Student: How does a nanobody grip a site where charged side chains sit beside greasy ones and a strand offers bare backbone? The target is an Arm DNA-binding domain-containing protein from Gammaproteobacteria.

Target sequence: MAITDAWLRATQGKPYKGKPEVTHRDGLGVRVSPKGKITWIYRVIYLSKPIKMKLGEYPAMKMRDALRERDKKAELVMLGVDPRVGVNLS

Starting nanobody: QVQLQESGGGLVQPGGSLRLSCAASGSIGSFLGEGWYRQTPGNQRELVATIGGNGNTIYADSLKGRFTISRENAENTVYLQMNSLKPEDTAIYYCKYLAAESGGYSTYYWGQGTQVTVSS

The predicted pose of the binder on its target:
């Protein structure tokens, strides 16, 4: 299921009772807190292990920015580099 | 699931050329990246070249200028043109493909490998 701009605007900063992690596509998704804090997440199987990393927070980071950051992480995966290098890990 | 078919390897004399291809099929999501690695016995696979979804290419420094990676979008095929081949290029060449999977993760796949032998 793809994430939309309308859903992001309606969700940000409001009480949230949905799934804590929502998938967009191609490894990109969001984590949503009970208070509506939206964090962009990239999920990838790296060295046979599922890993995920924070890309940034909506609305400061919009969908287009999140896709660019995901593409940078994907490049690291293709180079054989742990894509979590230099980012906060949760 | 994604299947990868490599081809184009073989025996070639020093100074010769080969063109490797890697055709992807199956459940192909958005193209996130594809590349070539190579491996000699007793060693880890080493990067040769990658091409990303935005067309950005990256080469191992020692191979720059001799090898060219390219992608044919219509056929989901990536090529590695290898020129001015040297005996030290002898290796098994593997395709690596980064794809989307169900469950919200991206996952990479390896091809089975194709042997390149550079010898007089």

Tutor: It has to cover the greasy parts while replacing the water that polar groups give up. Every structure and binding effect here is a computer prediction, not a measurement. Numbering is sequential along each chain, without an antibody scheme.

At the start, the binder's CDR1 meets target D26 and R70. Its CDR2, framework and part of CDR3 lie against the target helix bearing A74, E75, V77, M78 and L79, while more of CDR3 follows the target strand from Y42 to I45.

Student: That design is our first incumbent, the best so far. Round one edits it with L32S in CDR1 and Y105F in CDR3.

Tutor: The modelled interface deteriorates. Binder L32 rests on target D26 and R70, whereas the smaller serine finds no steady partner. F105 keeps tyrosine's contacts with target R43, V44, I45 and P50. Binder S106 trades its hydrogen bond to target Y42 for one to the D26 backbone. Those losses may explain the drop.

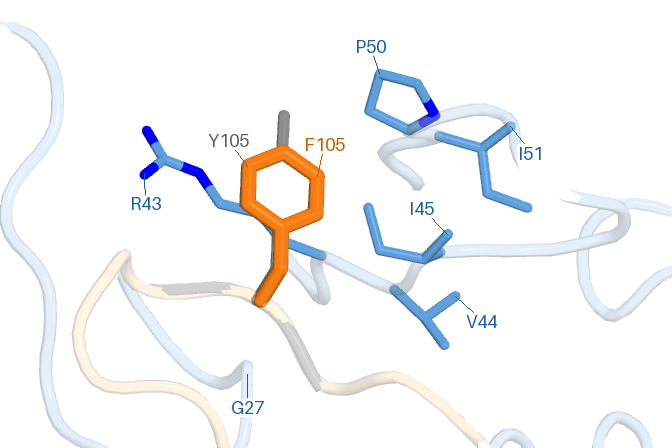
Y105F near target R43, V44, I45 and P50, with the old side chain gray, the new one orange and target residues blue. In every panel, a dashed line is a polar contact in that particular model; the text goes by what most predictions agree on, which may be fewer bonds.

Student: Round two pairs Y105F with Y108L, also in CDR3.

Tutor: This ranks lower than the incumbent. F105 again keeps its contacts. Binder Y108 touches target Y46 and V77 and hydrogen-bonds to the target's L47 backbone; leucine, lacking the ring and hydroxyl, retains only V77. Binder L98 gains contact with V77 too, apparently without compensating.

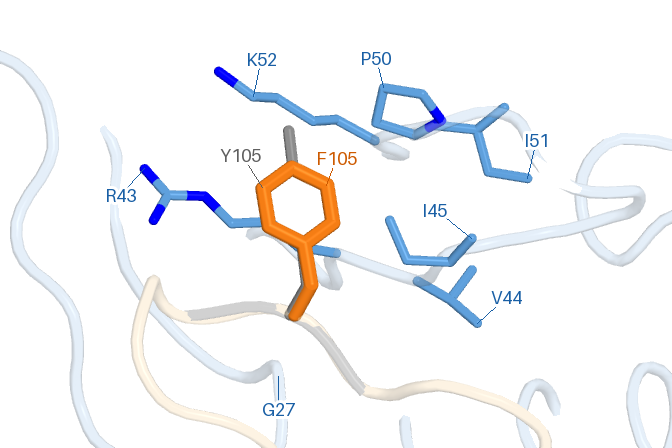
Y105F beside target R43, V44, I45, P50 and K52.

Student: What about S30N in CDR1, with L98F and Y105Q in CDR3?

Tutor: It is predicted to bind far worse, and no reliable pose emerges. The edits put at risk binder S30's hydrogen bond to target D26, L98's fit against target A74 and M78, and the ring at 105. I cannot separate their effects.

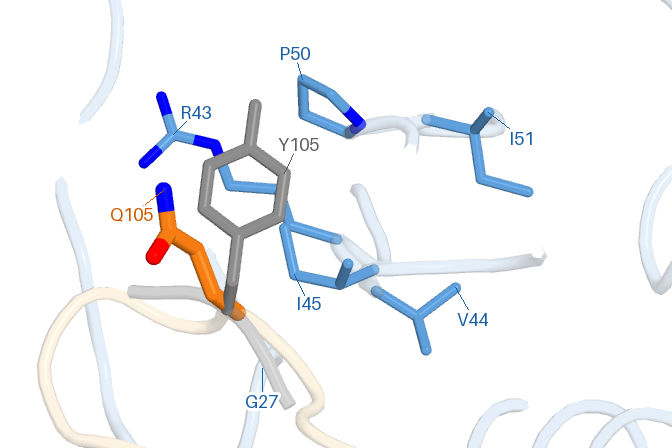
Y105Q laid onto the earlier pose, near target R43, V44, I45 and P50.

Student: Round four combines L32S, Y105F and S106Q.

Tutor: The modelled interface improves, making this the incumbent. Like serine, binder Q106 hydrogen-bonds to target Y42 and pairs its backbone with target R43 and I45. It also reaches target D26, lying against it and bonding to its backbone. F105 keeps its contacts, S32 only grazes the target, and binder S30 gains a hydrogen bond to target R25.

Only S106Q separates this from round one, so it earns the credit in this background. Its longer side chain probably lets it hold D26 and Y42 at once.

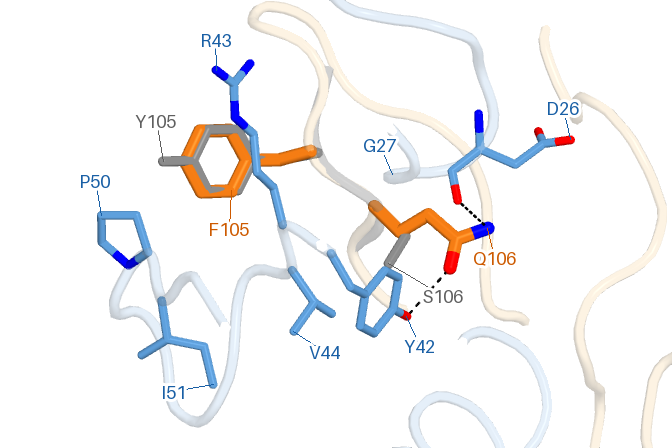
S106Q and Y105F with target D26, Y42, R43, V44 and P50.

Student: Carrying those three forward, how do G29L in CDR1, N56D in CDR2 and T107L in CDR3 fare?

Tutor: Together they are predicted to be deleterious. Binder N56 loses its hydrogen bond to target E75, plausibly because aspartate cannot donate one and shares glutamate's charge. L29 finds no stable contact, and binder S30 loses a backbone bond to target D26. L107 touches target I45, as threonine does.

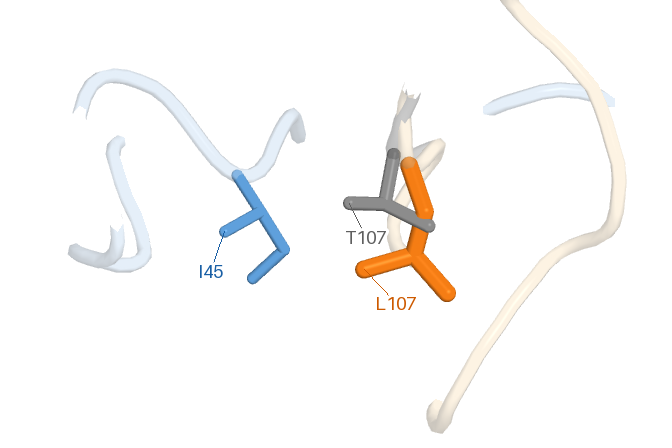
T107L next to target I45.

Student: Round six tries G33P in CDR1 and N56W.

Tutor: The pair underperforms in silico. Proline sits against target M78, which glycine only brushes, but binder T50 loses its own M78 contact. Bulky W56 merely skims target E75, so the lost hydrogen bond may contribute.

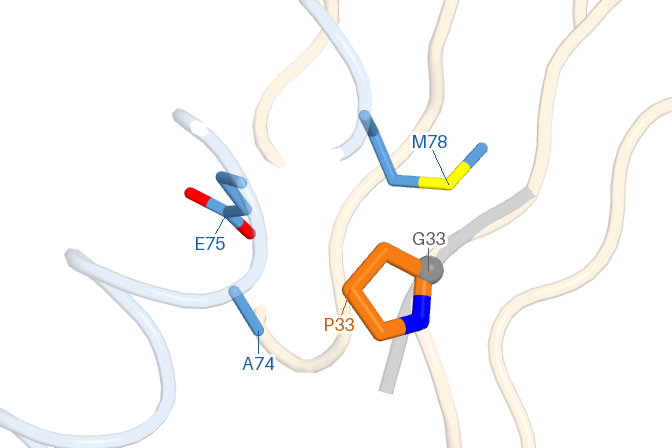
G33P beside target A74, E75 and M78.

Student: And I58L in CDR2, with G103D and Q106H in CDR3?

Tutor: That ranks far lower. H106 preserves glutamine's hydrogen bonds, but L58 keeps only target L79, releasing E75. D103 gives up glycine's backbone bond to target R43 and forms no salt bridge instead. Binder N56 and S30 also lose their bonds to target E75 and R25. The cost may be spread across these losses.

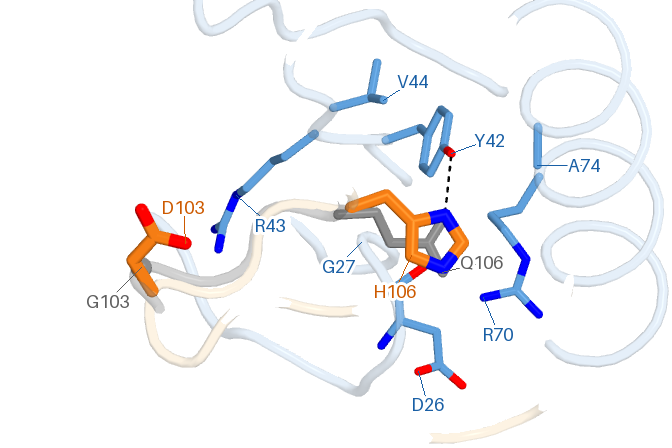
Q106H and G103D near target D26, Y42, R43 and V44.

Student: Round eight makes K96L and L98V in CDR3.

Tutor: Predicted binding is much worse, with no dependable placement. In the incumbent, binder K96 lies along target M78 and hydrogen-bonds to the V77 backbone, which leucine's side chain cannot do. Valine may also be too short to reach target A74 as L98 does.

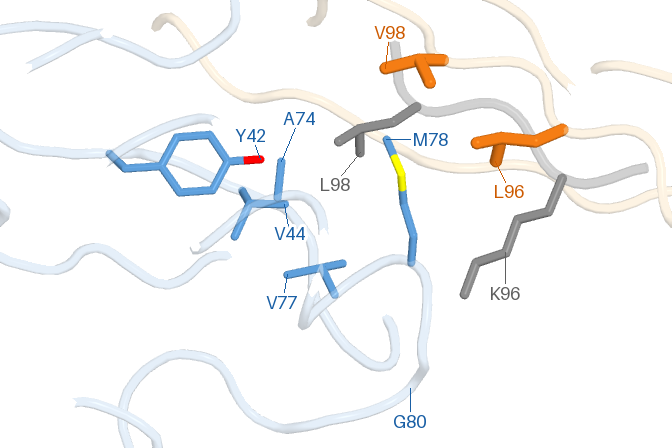
L98V and K96L with target A74, V77 and M78.

Student: What happens with T50M in CDR2 and G104Q in CDR3?

Tutor: The modelled interface deteriorates sharply, and the nanobody docks differently. Binder residue 50 moves from target M78 to L79. G104 sits lightly against target T23, G27 and R43, whereas Q104 ends up brushing target V85 and G86. Perhaps the original pose lacks room for one or both larger side chains.

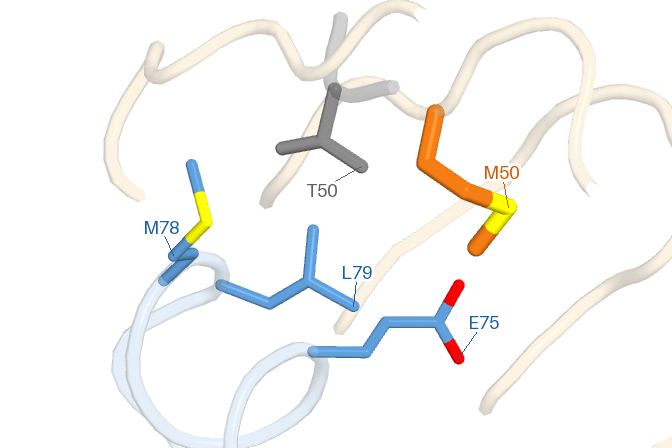
T50M near target E75, M78 and L79.

Student: Round ten brings G35L in CDR1, N56H and L98F.

Tutor: These underperform badly in silico, again in a different pose. Binder residue 35 goes from grazing target M78 to lying on E75 and L79. F98 leaves target A74 for L76 and L79, and H56 has no steady partner. Added bulk may be displacing the helix from its seat.

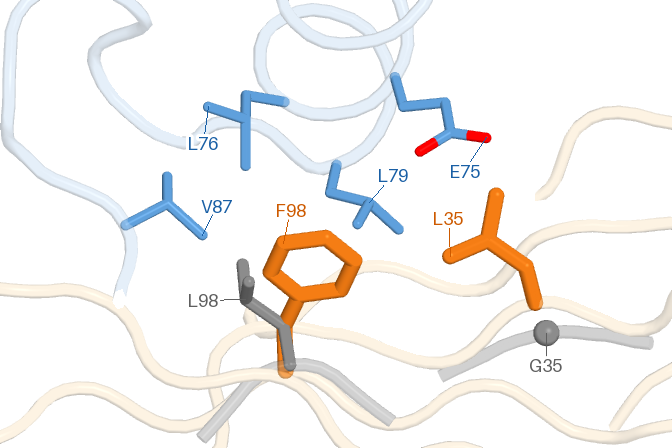
L98F and G35L, with the old binder laid onto the new pose, near target E75, L76 and L79.

Student: How about L98V, F105Y and Q106P?

Tutor: The prediction is strongly deleterious, and no convincing pose appears. The starting design accommodates Y105, so I suspect the others. Proline lacks the backbone NH that binder 106 uses in pairing with the target strand, and cannot replace glutamine's bonds to target D26 and Y42. L98V may add to the damage.

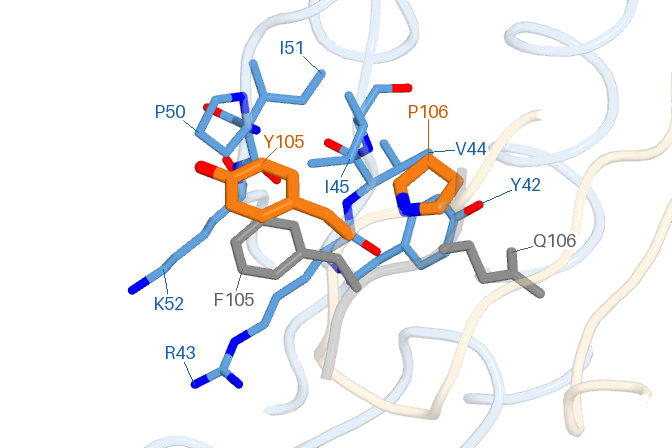
Q106P and F105Y laid onto the earlier pose, beside target Y42, R43, I45 and P50.

Student: Round twelve pairs Y97K in CDR3 with Y108L.

Tutor: This outperforms the incumbent in silico and replaces it, though the contacts do not explain why. Binder 97 only grazes target M78 either way, and 108 stays on target V77. Binder L98 gains V77, but S30 loses its bond to target R25 and its backbone bond to D26, and K96 loses its bond to the V77 backbone.

Unlike in round two, the Y108 being replaced has only V77 to hold, so leucine may sacrifice less. Neither edit is isolated.

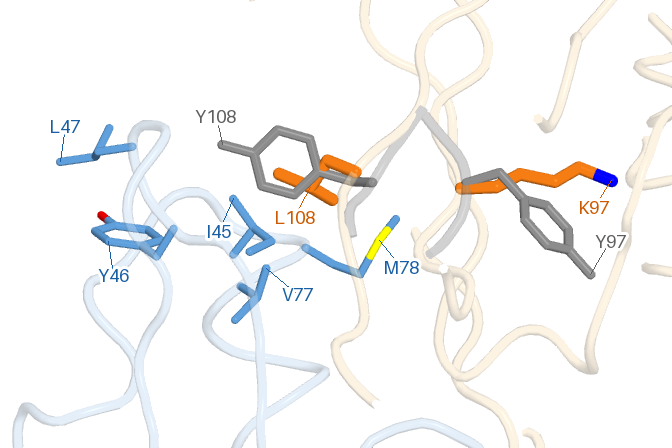
Y108L and Y97K near target I45, Y46, L47, V77 and M78.

Student: With both retained, what do S32L and N56S do?

Tutor: The design is predicted to bind worse. L32 turns serine's light touch into real packing on target D26, R70 and A74, but the shorter S56 loses target E75. That hydrogen bond may matter more than the added packing.

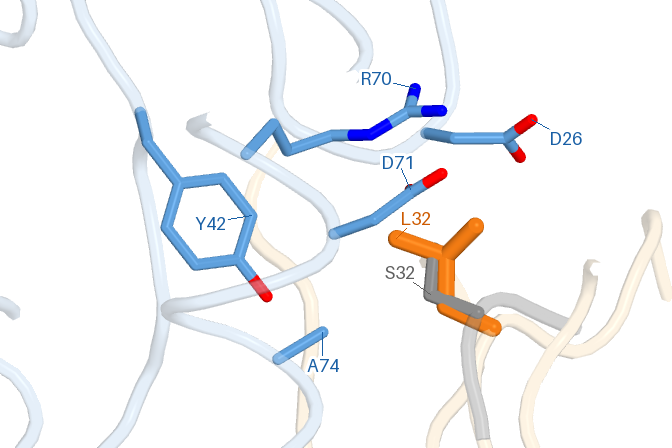
S32L with target D26, R70 and A74.

Student: Round fourteen introduces charges: S32D, G33K and F105D.

Tutor: It ranks much lower, and the pose shifts. Salt bridges form from D32 to target R70, K33 to target D71 and E75, and D105 to target R43. However, D32 also approaches the like-charged D26, and K33 approaches R70. D105 loses the ring's contacts with target V44, P50 and K52, while binder S30 and Y37 lose their bonds to target D26 and M78. Repulsion and lost contacts seem to outweigh the bridges.

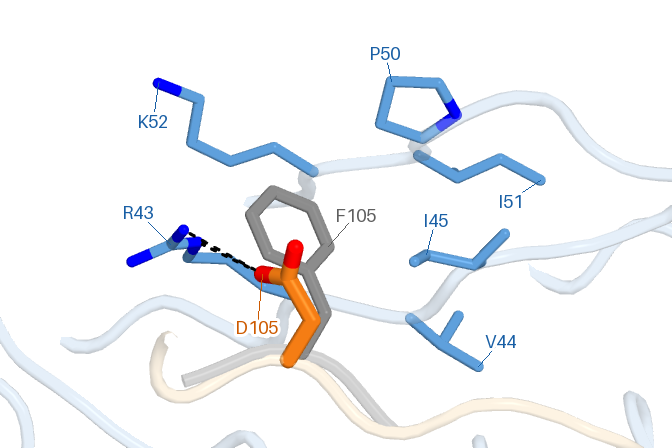
F105D beside target R43, V44, I45, P50 and K52.

Student: What of G104S and Q106W?

Tutor: Predicted binding is far worse, without a trustworthy pose. Serine adds a side chain where glycine lies near target T23, G27 and R43, and tryptophan may be too large for glutamine's place by target D26 and Y42. Either could disturb the strand pairing.

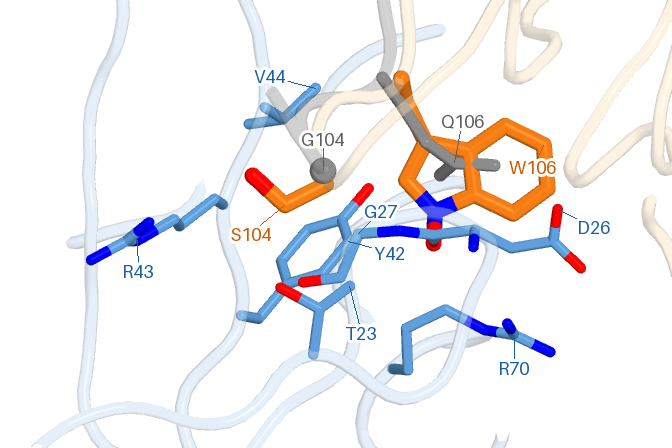
Q106W and G104S near target T23, D26, G27, Y42 and R43.

Student: Round sixteen has N56D, Q106I and L108K.

Tutor: The combination is predicted to be severely deleterious, and its placement is uncertain. In the incumbent's pose, D56 would face acidic target E75, I106 would lack side-chain hydrogen bonds to target D26 and Y42, and K108 would bring charge to greasy target V77. Any could contribute.

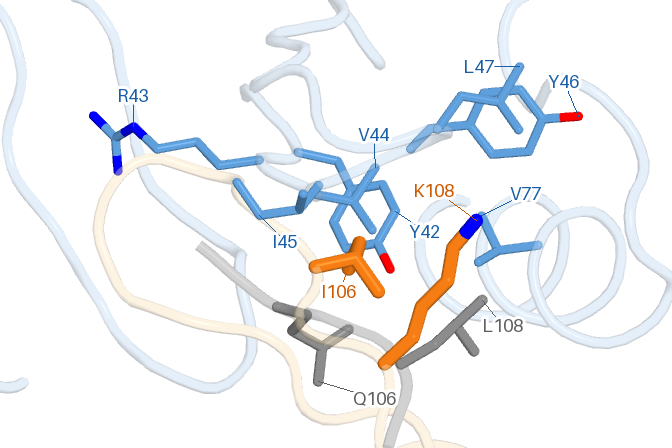
Q106I and L108K laid onto the earlier pose, with target Y42, R43, I45 and V77.

Student: And G35S with F105L?

Tutor: The modelled interface deteriorates greatly. L105 keeps target R43 and I45 but loses V44, P50 and K52, suggesting that a flat ring covers this patch better. S35 brushes target M78 as glycine does, yet binder T50 loses M78 and N56 loses target E75, so the ring may not be the whole story.

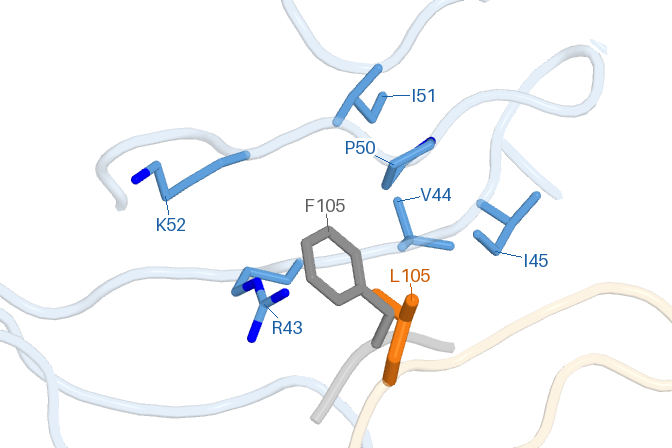
F105L near target R43, V44, I45, P50 and K52.

Student: Round eighteen combines G29L and L108N.

Tutor: This underperforms the incumbent in silico. Neither glycine nor leucine at binder 29 makes steady contact. Polar N108 only skims target I45, V77 and M78, so losing leucine's hydrophobic fit on V77 is a plausible cause.

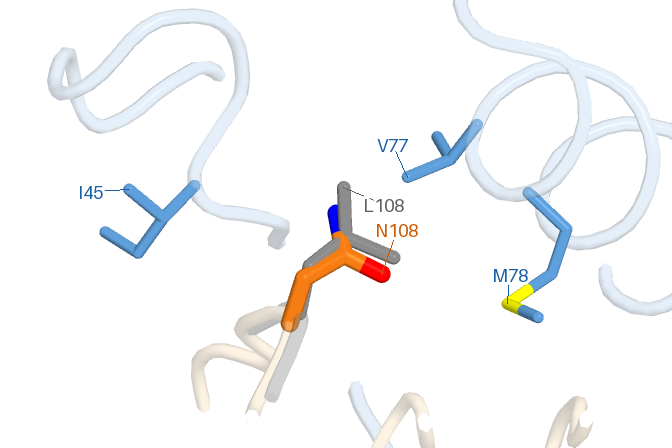
L108N beside target I45, V77 and M78.

Student: Which design comes out best overall?

Tutor: The one from round twelve, carrying L32S, Y97K, Y105F, S106Q and Y108L. It ranks far higher than the start, and its interface is predicted with confidence.

Final sequence: QVQLQESGGGLVQPGGSLRLSCAASGSIGSFSGEGWYRQTPGNQRELVATIGGNGNTIYADSLKGRFTISRENAENTVYLQMNSLKPEDTAIYYCKKLAAESGGFQTLYWGQGTQVTVSS

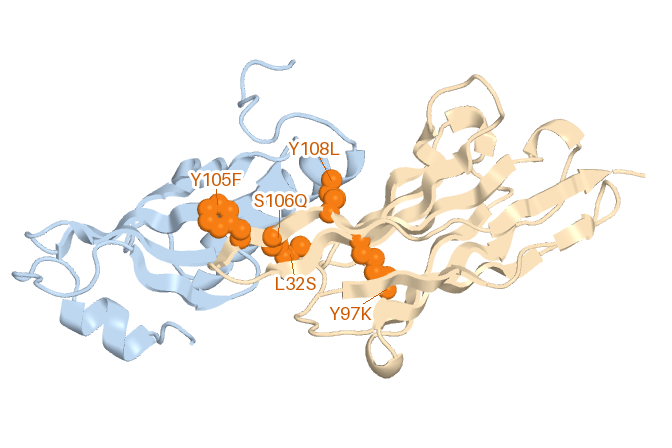
The final complex, with the target pale blue, the binder pale orange and side chains that differ from the start as orange spheres.

Student: So what does this target want from a binder?

Tutor: Along the strand, the predictions favor an aromatic ring at binder 105, covering target R43, V44, I45, P50 and K52, with binder T107 also on I45. The clearest evidence is for glutamine at 106, which links target D26 and Y42 while its backbone pairs with R43 and I45. Binder S30 supplies another hydrogen bond to D26.

On the helix, they favor moderately sized side chains: binder L98 on target A74, V77 and M78, L108 on V77, T50 on M78, and framework L47 and I58 on L79. Hydrogen-bond donors complete the fit, with binder N56 meeting target E75, and Y37 and K96 meeting the M78 backbone.

They disfavor proline or large hydrophobes at binder 106, losing the ring at 105, replacing N56, enlarging G35 or G104, and adding charges beside like charges. Those warnings come from combined edits, so each remains an inference.